The target is a YdhG-like domain-containing protein from Leptospira.

Target sequence: MKNFESFFTKLKEDEKEIVSILREFVIETVPNVTEKISYNVPYYFLNSRICFIWPSSFPHGPKLGVEFGFCQGHLLSDPRQILRAGERKIVRSISYHSKNEIDLRTLRNFLLEAVILDDQIKPAFKRKR

Starting minibinder sequence: MELSRDELEDLAEEYFDLIQEKYENSPKFKEKQDLFYEAVFEFDAGKISQEEYIKRLEKILNN

A model of the two together, with the target as the first chain:
């Protein structure tokens, strides 16, 4: 699976709307972001991977709904404890069952902080070519 | 020896597949996948060197 269109066609119908909202939100909030399918799901890159969308219709995903995750989520300010870690050290995420659960204002705050943190990292690659 | 971005992405995809093949029916599979994603994300963010990244991937698969 190599592109978003192929990924999207495999979604359950109830997940398509949630994924579409989340994808549009990321691209509009971070217009210079690069989208790539890695490990079967879409990831969003600037200097590093910043976030992903993982629907339940994919293997090893959440049991229900669509997960929106932050790859360095442990660094995000979350005093209300909105983000879930599970057993993961660095990844934090929110799962959505319906479009009505998506609080884009709150998600925007997390995403913009993640972008600021990403801007501060040193690139993993320093070699030409 | 330093690898290019594309070579490291290909390597990570290969380890992803190998870990699944070896561990998908093991009670350790969830742990192995979590460690895999952690290594990928930390390397991508510049938190660990290429050498440490490769060592982690090898350890996840072989231990």
């Amino acid at each position: 699976m190599k592109n978003f269109e192929s990924f999207f066609t495999k979604l359950k119908e109830d997940e398509k709307e949630i994924v579409s909202i989340l994808r549009e939100f990321v691209i509009e909030t971070v217009p210079n972001v690069t989208e790539k399918i890695s490990y079967n799901v879409p990831y969003y890159f600037l200097n590093s991977r910043i976030c992903f969308i993982w629907p339940s219709s994919f293997p090893h995903g959440p049991k229900l709904g669509v997960e929106f995750g932050f790859c360095q989520g442990h660094l995000l300010s979350d005093p209300r404890q909105i983000l879930r870690a599970g057993e993961r050290k660095i990844v934090r995420s929110i799962s959505y069952h319906s479009k009505n659960e998506i609080d884009l204002r709150t998600l925007r705050n997390f995403l913009l902080e993640a972008v600021i943190l990403d801007d501060q990292i040193k690139p993993a690659f320093k070699r030409k070519r | 020896m330093e690898l290019s971005r594309d070579e490291l992405e290909d390597l990570a995809e290969e380890y992803f597949d190998l870990i699944q093949e070896k561990y998908e029916n093991s009670p350790k599979f969830k742990e192995k996948q979590d460690l895999f994603y952690e290594a990928v994300f930390e390397f991508d963010a510049g938190k660990i060197s290429q050498e440490e990244y490769i060592k982690r991937l090898e350890k996840i698969l072989n231990n």

All structures and binding effects described here were predicted by computer, not measured.

## Design 1: Q20L

Q20L was predicted to improve binding. In the binder's first helix, Gln20 had made no lasting contact, whereas leucine lay against the target's His60, probably giving its ring a better nonpolar partner. Binder Gln33 also gained a hydrogen bond to the His60 backbone. This design became the running best.

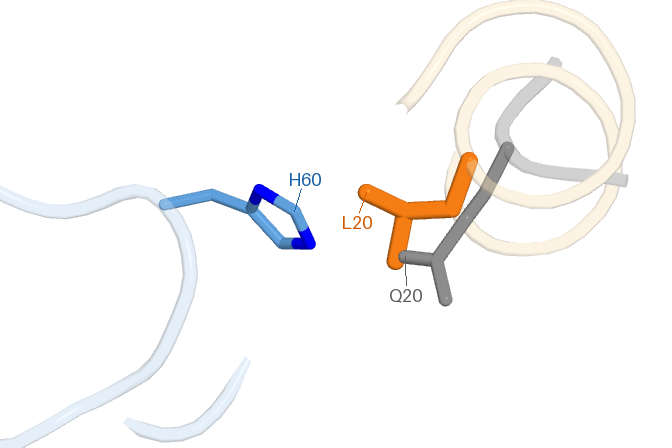
Q20L beside His60, with the old side chain gray, the new one orange and target residues blue. Each close-up shows one of several predicted models, with close polar atoms joined by dashes; the text counts only contacts that most of the models share.

## Design 2: F41Y

F41Y was predicted to impair binding and was dropped. In the second helix, Phe41 had nestled among the target's Tyr43, Arg49, Cys71, Ile90 and Val91. Tyrosine instead met His74 and Leu75, and the whole binder shifted, losing first-helix contacts. The largely nonpolar pocket may have had no room for a hydroxyl.

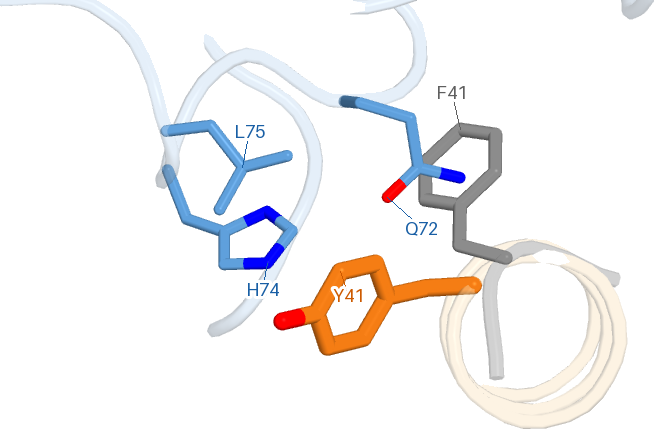
F41Y near target Gln72, His74 and Leu75, with the old binder superimposed on the new pose.

## Design 3: Y37L

With Y37L, the binder was predicted to bind more tightly. Second-helix Tyr37 had touched the target's Tyr39 and Trp54; leucine kept only Trp54. However, binder Phe16 now reached Trp54 and Leu20 reached target Pro59, suggesting that the smaller side chain let its neighbors settle in. Leu37 was carried forward.

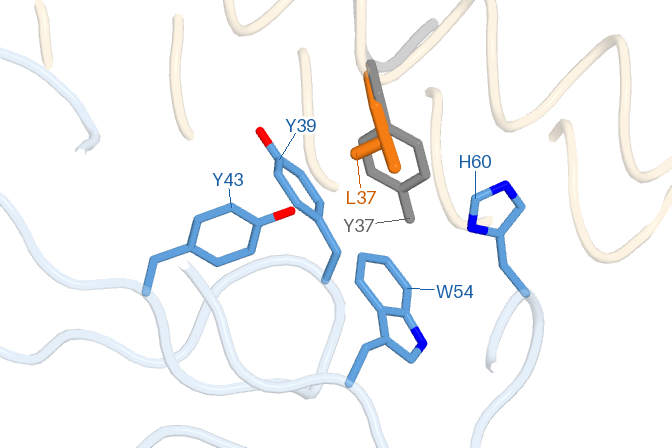
Y37L with target Tyr39, Tyr43, Trp54 and His60.

## Design 4: L37M

L37M was predicted to weaken binding, so leucine stayed. Methionine touched more of the target, adding Tyr39 and Tyr43 to Trp54. The contacts did not explain the result, although ordering a flexible side chain can carry a cost.

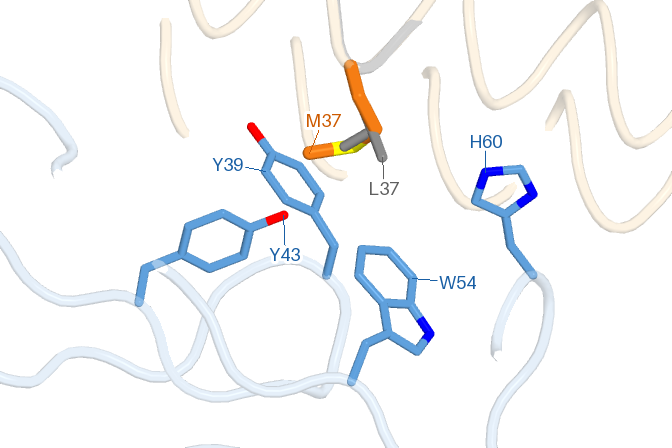
L37M among target Tyr39, Tyr43, Trp54 and His60.

## Design 5: F29M

Tighter binding was predicted for F29M, which joined the running best. Second-helix Phe29 had only grazed the target's Pro59 and His60, and methionine made no persistent contact. Any benefit was presumably indirect.

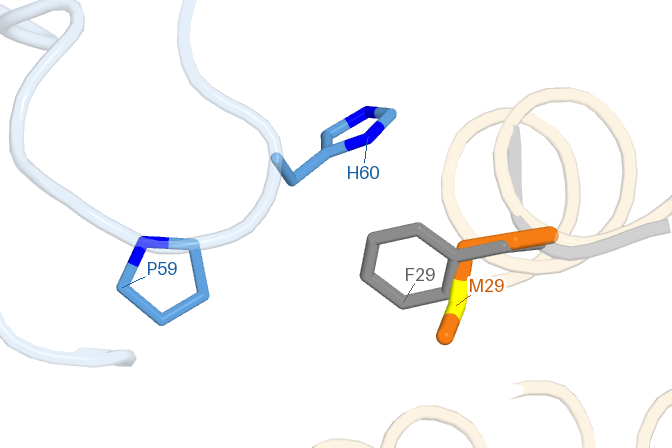
F29M near target Pro59 and His60.

## Design 6: E13D, F36L, F41A, D44E

Together, E13D, F36L, F41A and D44E were predicted to impair binding and were discarded. Ala41 gave up most of the phenylalanine's pocket contacts. Asp13 and Leu36 no longer rested on the target's Tyr39, and Glu44 lacked the backbone hydrogen bond to target Ala124. Lost packing was a plausible cause, but no single mutation could be blamed.

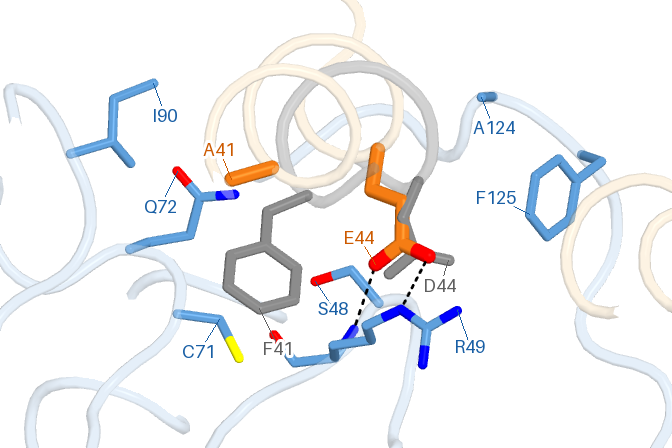
D44E and F41A with target Ser48, Arg49, Cys71, Gln72, Ile90, Ala124 and Phe125.

## Design 7: E13D, D34N, E38D, D44E

The design combining E13D, D34N, E38D and D44E was predicted to bind far more weakly and was set aside. Asp13 scarcely reached the target's Tyr39, Asn34 lost the hydrogen bond to His60, Asp38 retained only Lys89, and Glu44 let go of Ser48 and Ala124. These chemically conservative mutations had thinned contacts on both binder helices.

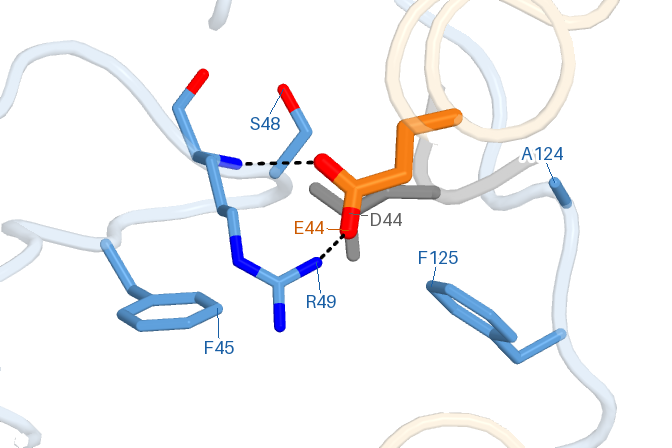
D44E beside target Phe45, Ser48, Arg49, Ala124 and Phe125.

## Design 8: E38D

On its own, E38D was predicted to impair binding severely. Second-helix Glu38 had lain along the target's Arg88–Ile90 loop, hydrogen bonding to the backbone of Lys89 and Ile90. Aspartate, with the same charge but one methylene fewer, hardly reached that loop, suggesting that length mattered. Glutamate was retained.

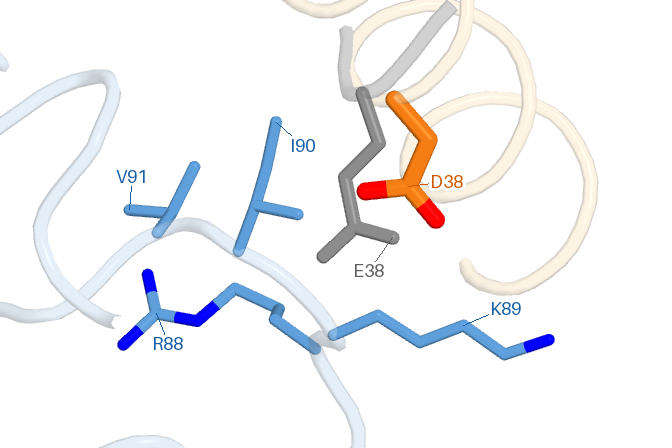
E38D beside target Arg88, Lys89, Ile90 and Val91.

## Design 9: G46L

G46L was predicted to bind more weakly and was not kept. Gly46, in a binder loop, had only brushed the target; leucine pressed against its Ile121, Lys122 and Pro123. Yet binder Arg5 and Leu8 lost target Phe125, so the added bulk may have displaced that nearby stretch of the target.

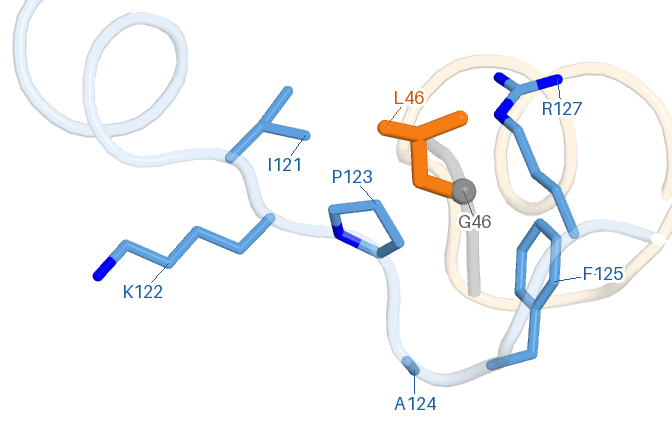
G46L with target Ile121 through Phe125, and Arg127.

## Design 10: E42L

E42L was predicted to strengthen binding and entered the running best. Second-helix Glu42 had made only glancing contact with the target's Gln72 and Ile90, whereas leucine sat against Ile90. This hydrophobic pairing apparently outweighed the loss of binder Asp44's salt bridge to target Arg49.

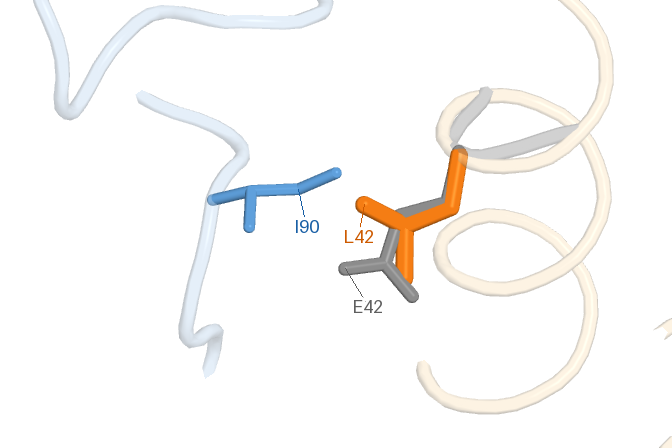
E42L next to target Ile90.

## Design 11: K30H, L37N, L42Q, A45F

Much weaker binding was predicted for K30H, L37N, L42Q and A45F together, and none was kept. Asn37 left the target's Tyr39 and Trp54 for Ile90, while His30 and Gln42 had no stable partners. Phe45 reached beyond target Ile121 to Gln72 and Leu75. The binder moved, perhaps because it had both lost hydrophobic anchors and gained bulk.

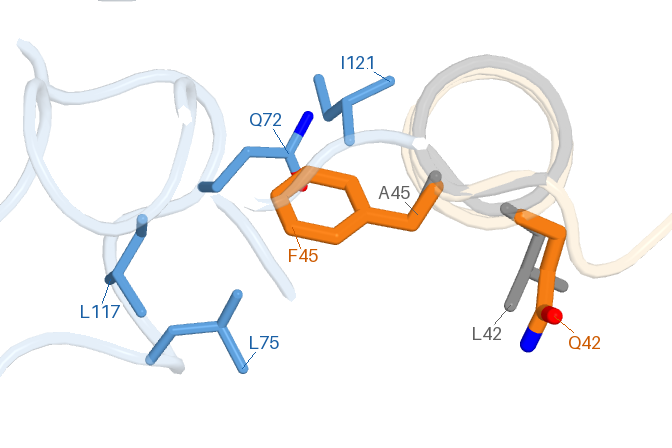
A45F and L42Q with target Gln72, Leu75, Leu117 and Ile121, the old binder overlaid on the new pose.

## Design 12: E38D

Made again, now alongside Leu42, E38D was predicted to impair binding greatly and was rejected. This time aspartate did hydrogen bond to the backbone of the target's Lys89 and Ile90, so reach alone could not explain the result. In both single-mutation designs, binder Leu37 lost target Tyr39, suggesting that the shorter side chain disturbed how the helix sat.

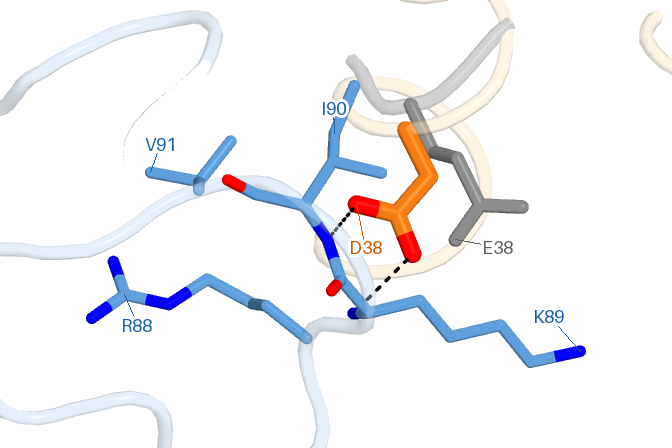
E38D with target Arg88, Lys89, Ile90 and Val91.

## Design 13: D44E

D44E alone was predicted to bind far more weakly, so aspartate remained. Near the end of the second helix, glutamate formed a salt bridge with the target's Arg49 but lost Ser48 and the hydrogen bond to the Arg49 backbone. Binder Glu13 also lost its hydrogen bond to target Tyr39. The new charge pair apparently did not compensate.

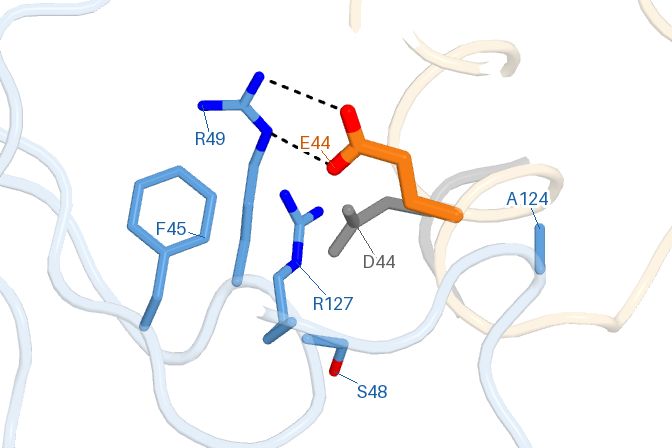
D44E with target Phe45, Ser48, Arg49, Ala124 and Arg127.

## Design 14: L8F, Q33L, D34N, D44E

The combination of L8F, Q33L, D34N and D44E was predicted to improve binding and became the running best. Phe8 offered an aromatic ring to the target's Phe125, Leu33 gave His60 a nonpolar neighbor, and Asn34 preserved the contacts with His60 and Arg88. Here Glu44 formed the Arg49 salt bridge while keeping Ser48 and the Arg49 backbone hydrogen bond. Binder Glu9 also paired with Arg49. No mutation could be credited individually, but the effect of Glu44 evidently depended on its surroundings.

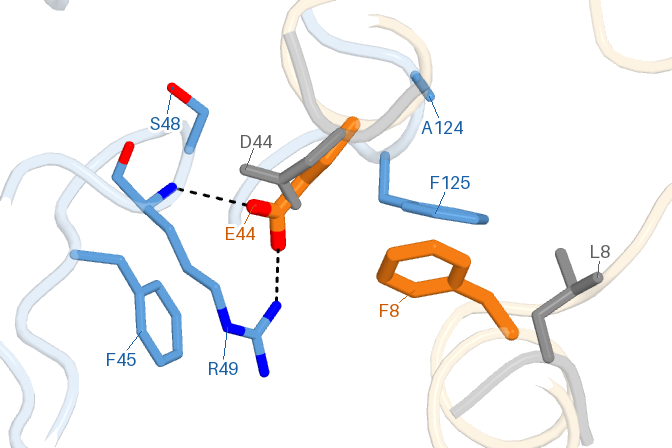
D44E and L8F with target Phe45, Ser48, Arg49, Ala124 and Phe125.

## Design 15: E9W

E9W was predicted to impair binding and was abandoned. First-helix Glu9 had formed salt bridges with the target's Lys36 and Arg49. Tryptophan leaned on target Lys36 and Phe45 instead, and binder Glu44 lost its hydrogen bond to the Arg49 backbone. This positive patch seemed to prefer an acid to a large ring.

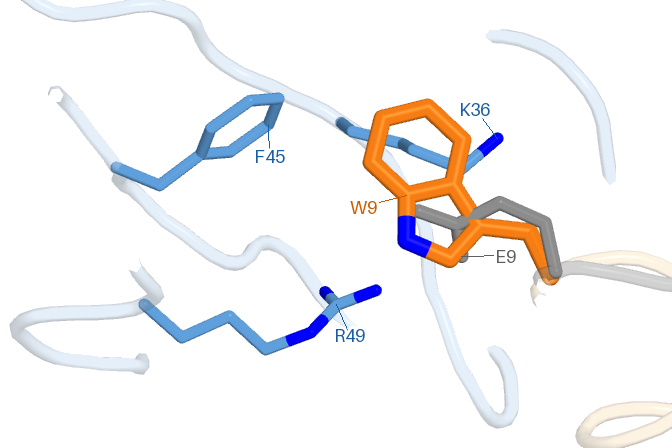
E9W among target Lys36, Phe45 and Arg49.

## Design 16: F8N, L20M, K30F, L37Q

With F8N, L20M, K30F and L37Q, the binder was predicted to bind much more weakly, and the running best stood. The binder shifted, and Gln37 lost the target's Tyr39 and Trp54. Asn8 still touched target Phe125, Met20 traded Pro59 for His60, and Phe30 met Glu87. As in design 11, a polar residue at position 37 accompanied a changed pose, though it was never tested alone.

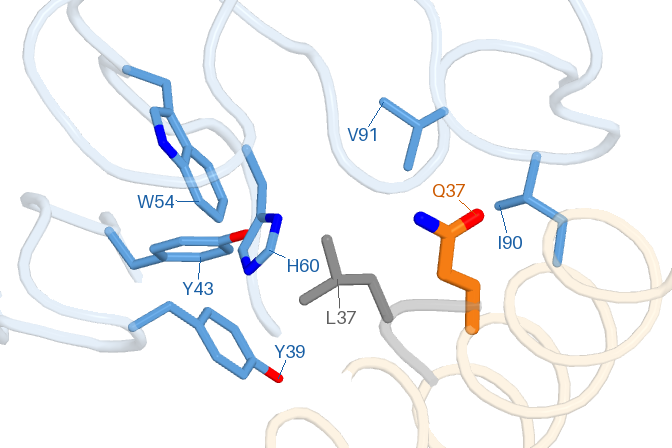
L37Q with target Tyr39, Tyr43, Trp54, His60, Ile90 and Val91.

## Design 17: R5K, F8M, E9L, F16Y

R5K, F8M, E9L and F16Y, all in the first helix, were predicted to impair binding sharply and were not adopted. Lys5 and Met8 no longer held the target's Phe125, and Leu9 could form neither salt bridge. Tyr16 kept target Tyr39 but lost Trp54. Much of this helix's grip had gone, which probably accounted for the result.

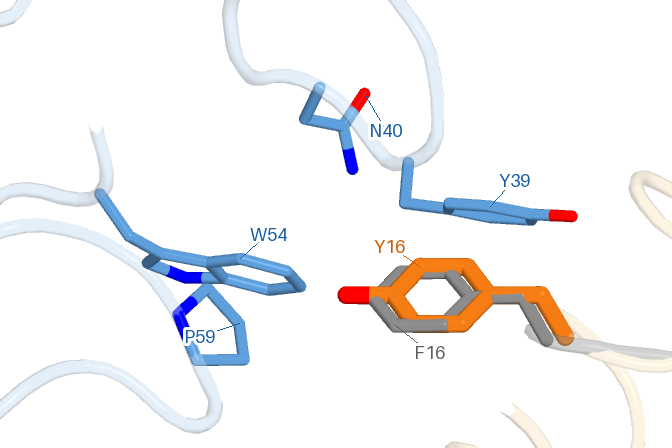
F16Y near target Tyr39, Asn40, Trp54 and Pro59.

## What the target wants from a binder

Design 14 was the best overall, carrying L8F, Q20L, F29M, Q33L, D34N, Y37L, E42L and D44E. It had a confidently modelled interface and was predicted to bind far more tightly than the starting design.

Final sequence: MELSRDEFEDLAEEYFDLILEKYENSPKMKEKLNLFLEAVFLFEAGKISQEEYIKRLEKILNN

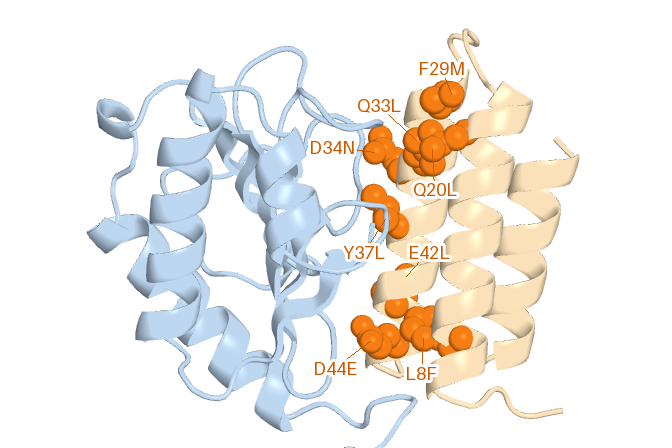
The final complex, with the target pale blue, the binder pale orange and the mutated side chains as orange spheres.

The predictions favored a hydrophobic center: binder Phe41 in the pocket lined by the target's Tyr43, Cys71, Ile90 and Val91, with binder Phe16, Phe36 and Leu37 covering the target's Tyr39 and Trp54 region. Around it, they favored leucine at binder position 20 by target Pro59 and His60, and at position 42 against Ile90. Binder Phe8 and Phe43 met target Phe125, though neither was tested alone.

Among polar residues, the predictions favored glutamate at binder position 9, facing target Lys36 and Arg49, and at position 38, along Lys89 and Ile90. Position 44 appeared to need an acid that kept its hydrogen bond to the target's Arg49 backbone, with glutamate favored only alongside the other mutations of design 14.

The predictions argued against tyrosine at binder position 41, aspartate at 38, tryptophan at 9, leucine at 46, and tyrosine or methionine at 37. With less certainty, they also disfavored polar amides at 37. Additional contacts at one position were a poor guide when they came at the expense of contacts elsewhere.